# Antibody Fv design against a DUF4177 domain-containing protein

Target, a DUF4177 domain-containing protein (residues unprefixed): MTTWEYATVPLMVHATKQILDNWGSDGWELVAVLPGAPTGTPTSTPEGNMVPPPPGNPVAYFKRPRGD

Starting Fv (heavy chain H: and light chain L:, each numbered sequentially): VH: EVQLLESGGGLVQPGGSLRLSCAASGFTFSEYAMSWVRQAPGKGLEWVSSISADGGSTYYADSVKGRFTISRDNSKNTLYLQMNSLRAEDTAVYYCARHGGRGAKSPANMDVWGQGTTVTVSS VL: QAVLTQPASLSASPGASASLTCTLRSGIFVLYQFIYWYQQKPGSPPQYLLRYYSDDHKQQGSGVPSRFSGSKDASANAGILLISGLQSEDEADYYCMIPLNNGRVFGGGTKLTVL

Computed backbone of the complex, before any changes:
Amino acid sequence: MTTWEYATVPLMVHATKQILDNWGSDGWELVAVLPGAPTGTPTSTPEGNMVPPPPGNPVAYFKRPRGD
Amino acid sequence: EVQLLESGGGLVQPGGSLRLSCAASGFTFSEYAMSWVRQAPGKGLEWVSSISADGGSTYYADSVKGRFTISRDNSKNTLYLQMNSLRAEDTAVYYCARHGGRGAKSPANMDVWGQGTTVTVSS
Amino acid sequence: QAVLTQPASLSASPGASASLTCTLRSGIFVLYQFIYWYQQKPGSPPQYLLRYYSDDHKQQGSGVPSRFSGSKDASANAGILLISGLQSEDEADYYCMIPLNNGRVFGGGTKLTVL
Repeated sequence: MTTWEYATVPLMVHATKQILDNWGSDGWELVAVLPGAPTGTPTSTPEGNMVPPPPGNPVAYFKRPRGD
Repeated sequence: EVQLLESGGGLVQPGGSLRLSCAASGFTFSEYAMSWVRQAPGKGLEWVSSISADGGSTYYADSVKGRFTISRDNSKNTLYLQMNSLRAEDTAVYYCARHGGRGAKSPANMDVWGQGTTVTVSS
Repeated sequence: QAVLTQPASLSASPGASASLTCTLRSGIFVLYQFIYWYQQKPGSPPQYLLRYYSDDHKQQGSGVPSRFSGSKDASANAGILLISGLQSEDEADYYCMIPLNNGRVFGGGTKLTVL
């Protein structure tokens, strides 16, 4: 019976292809890429409007068959 | 016990051909990607070729592309390397290696190695 | 520039630690690369030791003692094989390897002498 092992990896903008290729070479399949969590606290404009913090790097979700 | 046993090495003249075999036992051969890695006398390791578990994908080092052909017969639990147009720089011990992990895309690590078979290319 | 550069030799005393480096060429970032390590004793085939990406993503080879570990030096763009509590049996050649462009690339190897 196949069970799955998962990994979550930030995708750095300057090295996305390297990260994907490298994890693929270790037998991992990309399942999803989700937006990163917010980085920091909200700020305000001079008009008083809330400015949300920027998202972090996207996160890749990998899976592979669990080994013996 | 997981084992790999290479055979078919020998002395051959430049321009000649040789076919290496690697007999596998103690594991389900058809589930594992396989590689050939060579080592010239007194030198380091050099990856030569890899083949996927089902034989559908093959990969070669630039130094051997067009001259060497990796293949497998999963019904005989045997990996092959056909070496054509041999050159003096192909002189090495040739190791058969099993990649770790099961499936069509195995991890890059080679966790089981044979004892090697020696190929000597000289006039 | 070679893809992977290892020093040709290294000497260390029994009981000490040795750090074996594997420097990646410019354009390949060590922080985003699995680094695979192999040991080879004279007259024997290589043996897989471990692979290392991060402390959260690493794998020890079967039967490999815990005194062998991986790490990275990002400022040097290098993978590191750390061997603590050196024993005479650790005298061997050590190779790093990375997957690259559907192939594999080995470093030139480091001969470790335990004095």

All structures and binding outcomes described here are predicted by computation, and none has been measured.

1. What do L:p.Arg51Tyr and L:p.Pro99Val do to the starting design? Prediction: It ranks worse with them, so the start remains the incumbent, the best design so far. Framework residue L:Arg51 forms a salt bridge with target Asp26, and L:Pro99 in CDR-L3 rests against Ser25. Losing the positive charge is a plausible cause, but the variant cannot be placed reliably and neither mutation is isolated.

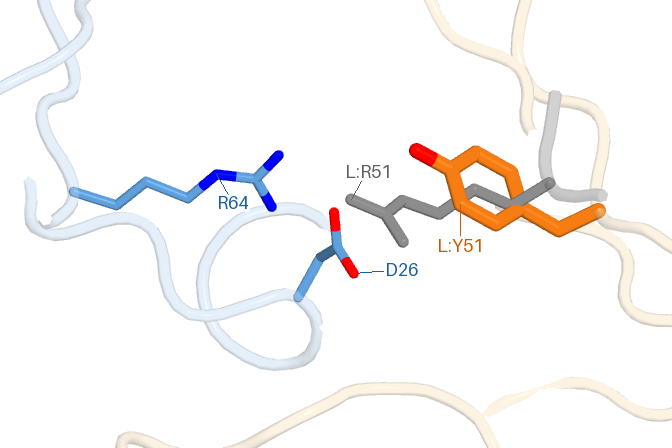
L:p.Arg51Tyr is shown with the old side chain gray, the new one orange, and target Asp26 and Arg64 blue. Each close-up shows one of several predicted models, with close polar atoms joined by dashes; the discussion ignores those that don't recur across predictions.

2. How does L:p.Tyr53Phe fare with L:p.Pro99Arg? Prediction: The result is a large predicted loss. L:Tyr53 in CDR-L2, which lies against target Trp23, gives up its hydroxyl, while a long, charged side chain replaces the proline beside Ser25. No dependable binding geometry emerges to show which matters more.

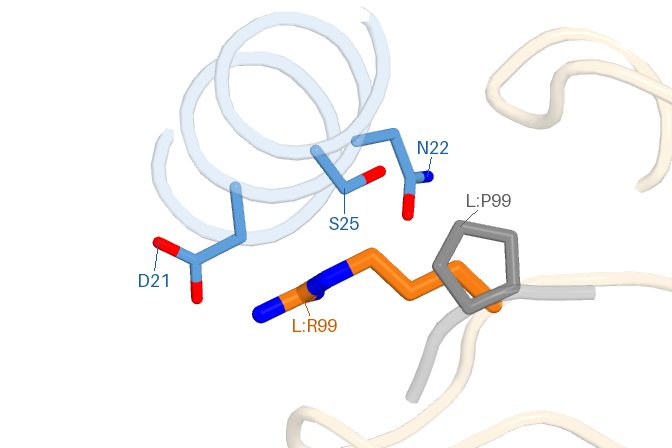
L:p.Pro99Arg is shown with target Asp21, Asn22 and Ser25.

3. What follows from L:p.Ile28Phe, L:p.Tyr32Phe and L:p.Tyr53Phe? Prediction: The design ranks far worse. In the incumbent's CDR-L1, L:Ile28 grazes target Gln18, and L:Tyr32 covers Met12, His14, Ala15 and Ile19. The variant's contacts are uncertain. Steps 2 and 3 both remove the L:Tyr53 hydroxyl, which makes that mutation suspect, though unproven.

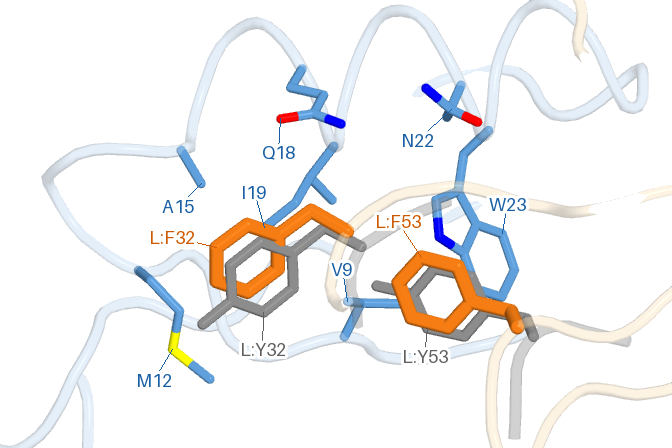
L:p.Tyr32Phe and L:p.Tyr53Phe appear with target residues including Met12, Ile19 and Trp23.

4. What is the effect of H:p.Pro107Arg with L:p.Tyr32Gln? Prediction: The ranking hardly moves, and the incumbent stays. In CDR-H3, H:Arg107 touches target Asp26 as proline did, but sits near the similarly charged Arg64. L:Gln32 keeps the Ile19 contact and the backbone hydrogen bond to Asn22 while releasing Met12, His14 and Ala15, hinting that the ring is dispensable.

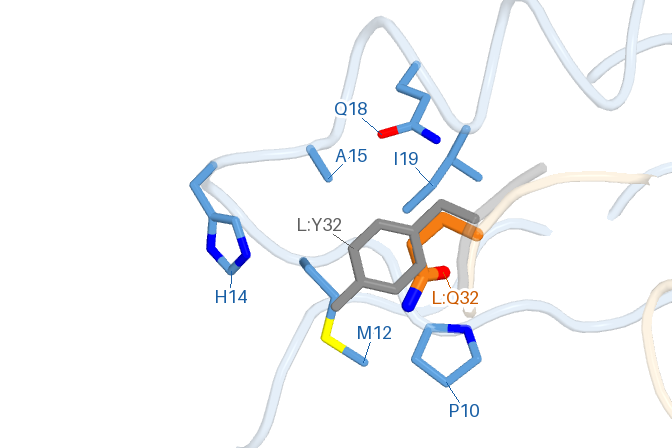
L:p.Tyr32Gln is shown with target residues including Met12, His14, Ala15 and Ile19.

5. How do L:p.Phe29Tyr, L:p.Tyr32Ser and L:p.Pro99Tyr fare together? Prediction: The modelled interface improves, and all three enter the incumbent. L:Tyr29 in CDR-L1 keeps its contact with target His14 and its backbone hydrogen bond to Gln18, and now also packs against Ala15 and Gln18. L:Ser32 trades the tyrosine's contacts for Gln18, while L:Tyr99 reaches Asp21 as well as Ser25. Elsewhere, the L:Gly27 backbone bonds to Gln18, L:Gln33 settles against Asn22, and L:Tyr53 meets Val9. A smaller residue at L:32 may let the loop seat better, but the credit belongs to the set.

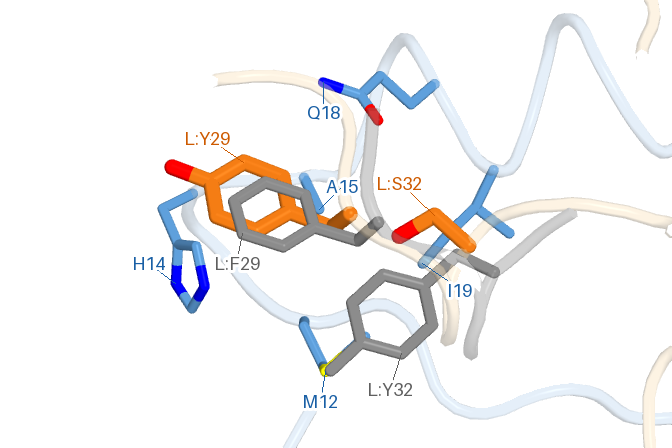
L:p.Tyr32Ser and L:p.Phe29Tyr appear with target Met12, His14, Ala15, Gln18 and Ile19.

6. What does L:p.Phe34Val do? Prediction: The modelled interface deteriorates sharply. L:Phe34 in CDR-L1 lies across Asn22, Trp23 and Asp26 on the target helix, with a backbone hydrogen bond to Asn22. Short, branched valine probably cannot fill the ring's place, and the variant finds no convincing bound position.

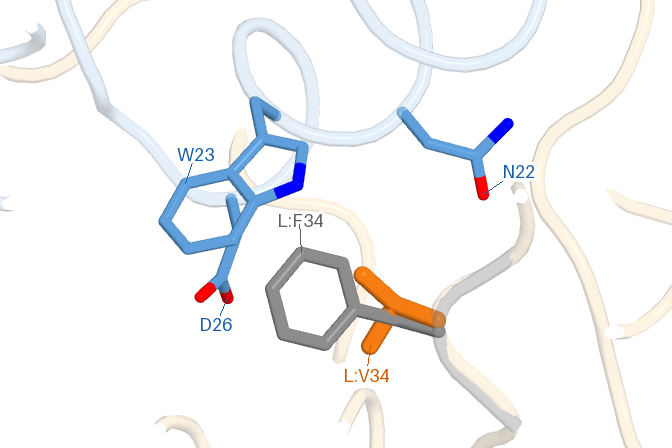
L:p.Phe34Val is shown with target Asn22, Trp23 and Asp26.

7. What follows from L:p.Gln33Asn with L:p.Arg51Lys? Prediction: This is a predicted gain, and both are carried forward. L:Asn33 in CDR-L1 preserves the hydrogen bonds to target Gln18 and Asn22 with a shorter side chain. L:Lys51 keeps the Asp26 salt bridge without arginine's packing. L:Ser32 shifts from Gln18 to Ile19, and L:Tyr29 stops packing against Gln18. The shorter amide may cost less to hold still, though the contacts offer no clear explanation.

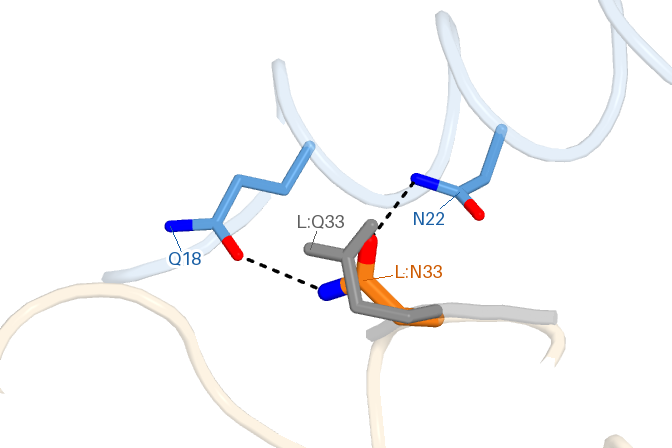
L:p.Gln33Asn appears with target Gln18 and Asn22.

8. How do H:p.Ala104Arg, H:p.Lys105Asn and L:p.Asn33Thr compare with the incumbent? Prediction: They rank worse. In CDR-H3, H:104 has no stable target contact before or after, and H:Asn105 rests on target Gly27, which lysine only brushed. L:Thr33 still hydrogen-bonds to Gln18 but no longer to Asn22, a likely cost of removing the amide, although the heavy-chain mutations may contribute.

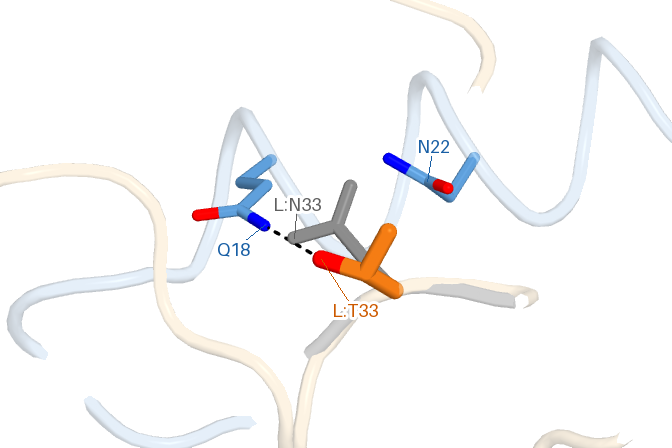
L:p.Asn33Thr is shown with target Gln18 and Asn22.

9. What happens with H:p.Pro107His, L:p.Ser32Tyr and L:p.Lys51Arg? Prediction: The combination brings a predicted loss. Where proline skimmed target Ser25 and Asp26, H:His107 bonds to the Asp26 backbone and reaches Asp68. L:Tyr32 again covers Met12, His14 and Ala15, and L:Arg51 regains its packing against Asp26. H:Lys105 meets Pro65, while L:Tyr53 leaves Val9 and hydrogen-bonds to Trp23. These mostly added contacts do not explain the decline.

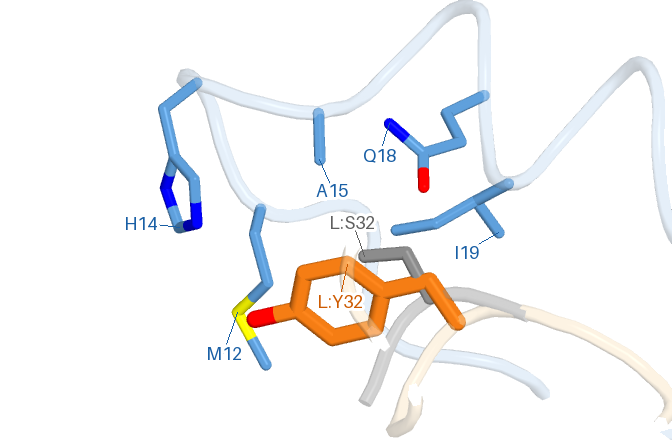
L:p.Ser32Tyr appears with target Met12, His14, Ala15, Gln18 and Ile19.

10. How does H:p.Pro107Arg fare with L:p.Ser32His? Prediction: The design ranks about level with the incumbent, which stays. H:Arg107 lies against target Asp26 and Arg64, so attraction to the first may be tempered by repulsion from the second. L:His32 adds Met12 and Ala15 to serine's Ile19 contact. H:Lys105 and L:Tyr53 change contacts as in step 9.

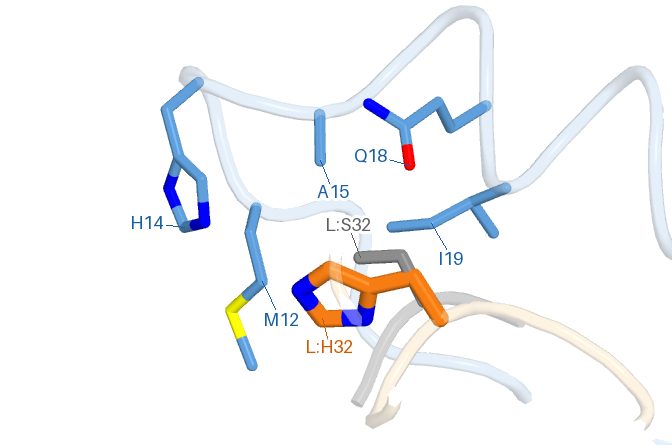
L:p.Ser32His is shown with target Met12, His14, Ala15, Gln18 and Ile19.

11. What comes of L:p.Tyr29Phe, L:p.Ser32Trp and L:p.Tyr99Phe? Prediction: The predicted loss is large. L:Phe29 loses target Ala15, L:Trp32 spreads from Ile19 onto Met12 and Ala15, and L:Phe99 retains Asp21 and Ser25. L:Tyr36 gains a hydrogen bond to Asp26. Bulk at L:32 or the missing hydroxyls could be responsible, but this step cannot separate them.

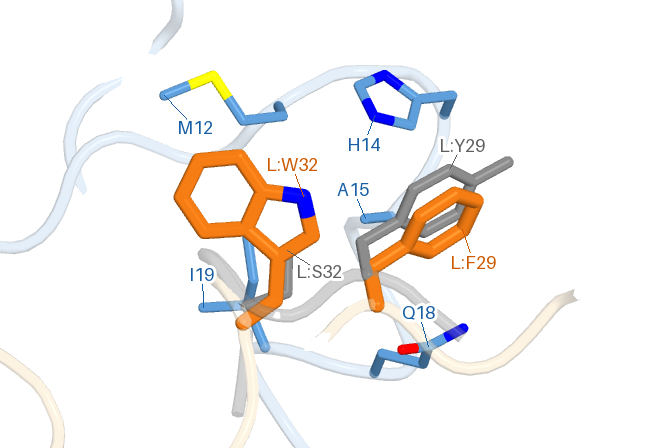
L:p.Ser32Trp and L:p.Tyr29Phe appear with target Met12, His14, Ala15, Gln18 and Ile19.

12. What does L:p.Ser32His do alone? Prediction: It ranks worse. Histidine again adds contacts with target Met12 and Ala15, while L:Tyr53 exchanges its Val9 contact for a hydrogen bond to Trp23. A ring here may nudge the light chain into a less favorable fit. Comparison with step 10 suggests that H:Arg107 offsets the cost there.

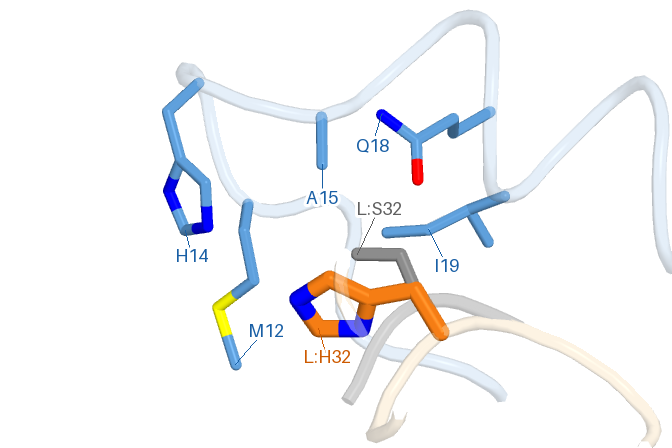
L:p.Ser32His appears with target Met12, His14, Ala15, Gln18 and Ile19.

13. What is the effect of L:p.Tyr36Arg? Prediction: The design ranks better and becomes the incumbent. L:Tyr36 in CDR-L1 makes only glancing contact with target Ser25 and Asp26, whereas L:Arg36 joins L:Lys51 in forming a salt bridge to Asp26. This charge pairing apparently outweighs the loss of a hydrogen bond between the backbones of H:Ala108 and target Ser25.

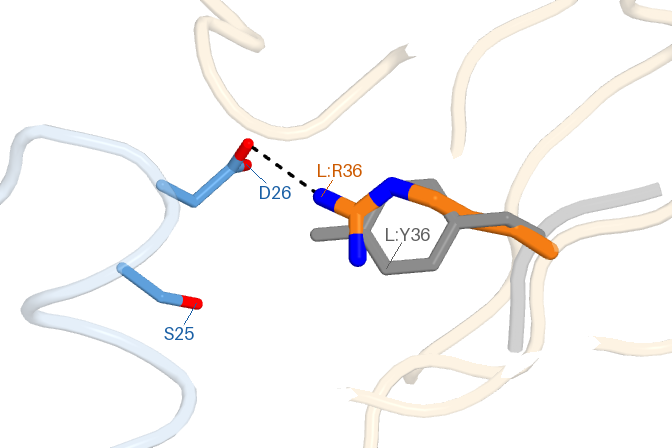
L:p.Tyr36Arg is shown with target Ser25 and Asp26.

14. How do H:p.Ser106Gln, L:p.Tyr29Ser and L:p.Ser32Phe fare? Prediction: The modelled interface deteriorates. H:106 in CDR-H3 stays at the fringe of target Asp26 and Arg64. L:Ser29 loses His14, Ala15 and the backbone bond to Gln18, while L:Phe32 adds Met12 and Ala15. L:Gly27 also loses its Gln18 bond, and L:Tyr53 leaves Val9. Contacts gained by H:Ala108 with Ser25 and L:Phe34 with Asp26 seem insufficient to compensate.

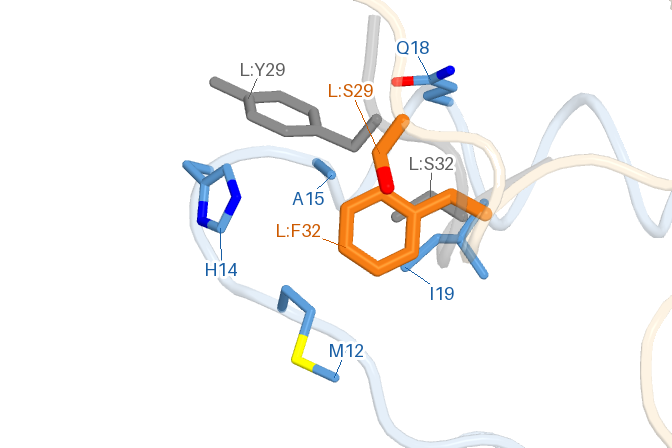
L:p.Ser32Phe and L:p.Tyr29Ser appear with target Met12, His14, Ala15, Gln18 and Ile19.

15. What happens with L:p.Tyr29Trp? Prediction: There is no appreciable gain or loss, so tyrosine stays. L:Trp29 reproduces the packing against target His14 and Ala15 and the backbone hydrogen bond to Gln18. Either ring appears sufficient to cover this target loop.

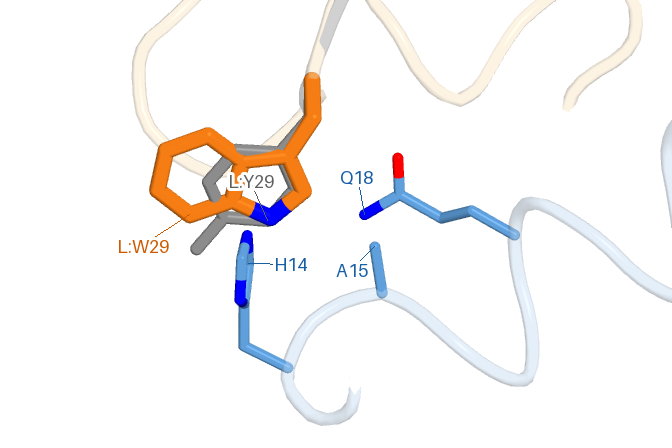
L:p.Tyr29Trp is shown with target His14, Ala15 and Gln18.

The best design overall is the incumbent from step 13: VH: EVQLLESGGGLVQPGGSLRLSCAASGFTFSEYAMSWVRQAPGKGLEWVSSISADGGSTYYADSVKGRFTISRDNSKNTLYLQMNSLRAEDTAVYYCARHGGRGAKSPANMDVWGQGTTVTVSS VL: QAVLTQPASLSASPGASASLTCTLRSGIYVLSNFIRWYQQKPGSPPQYLLKYYSDDHKQQGSGVPSRFSGSKDASANAGILLISGLQSEDEADYYCMIYLNNGRVFGGGTKLTVL

It carries L:p.Phe29Tyr, L:p.Tyr32Ser, L:p.Gln33Asn, L:p.Tyr36Arg, L:p.Arg51Lys and L:p.Pro99Tyr, with the heavy chain unchanged. It ranks far better than the start, and its interface is predicted with moderate confidence.

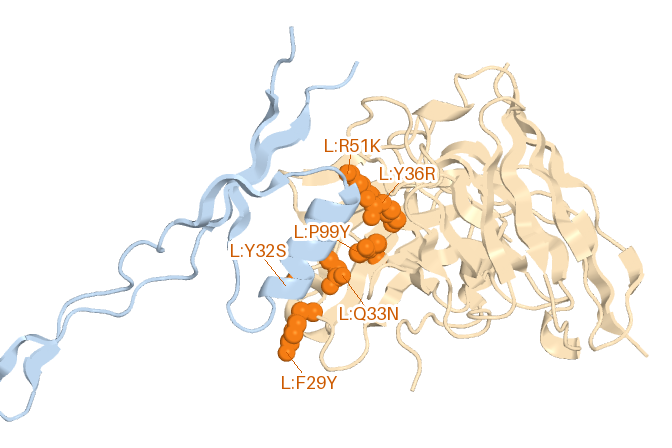
The final complex shows the target in pale blue, the binder in pale orange, and side chains that differ from the start as orange spheres.

The predictions favor a binder whose light chain follows the target's helical surface from Gln18 to Asp26. Target Asp26 suits positive partners, L:Arg36 and L:Lys51, with only the arginine's benefit shown in isolation. Gln18 and Asn22 suit an amide at L:33, supported by backbone hydrogen bonds from L:Gly27, L:Tyr29 and L:Phe34.

Around these polar contacts, the favored packing is aromatic: tyrosine or tryptophan at L:29 against target His14 and Ala15, L:Phe34, L:Tyr53 and the unvaried L:His57 around Trp23, and L:Tyr99 over Asp21 and Ser25. At L:32, a small serine is preferred even though rings touch more of the target. The predictions argue most directly against valine at L:34 and histidine alone at L:32. From combined mutations, they also caution against other rings at L:32, shrinking L:29, and removing the L:33 amide, the L:51 charge or the L:53 hydroxyl.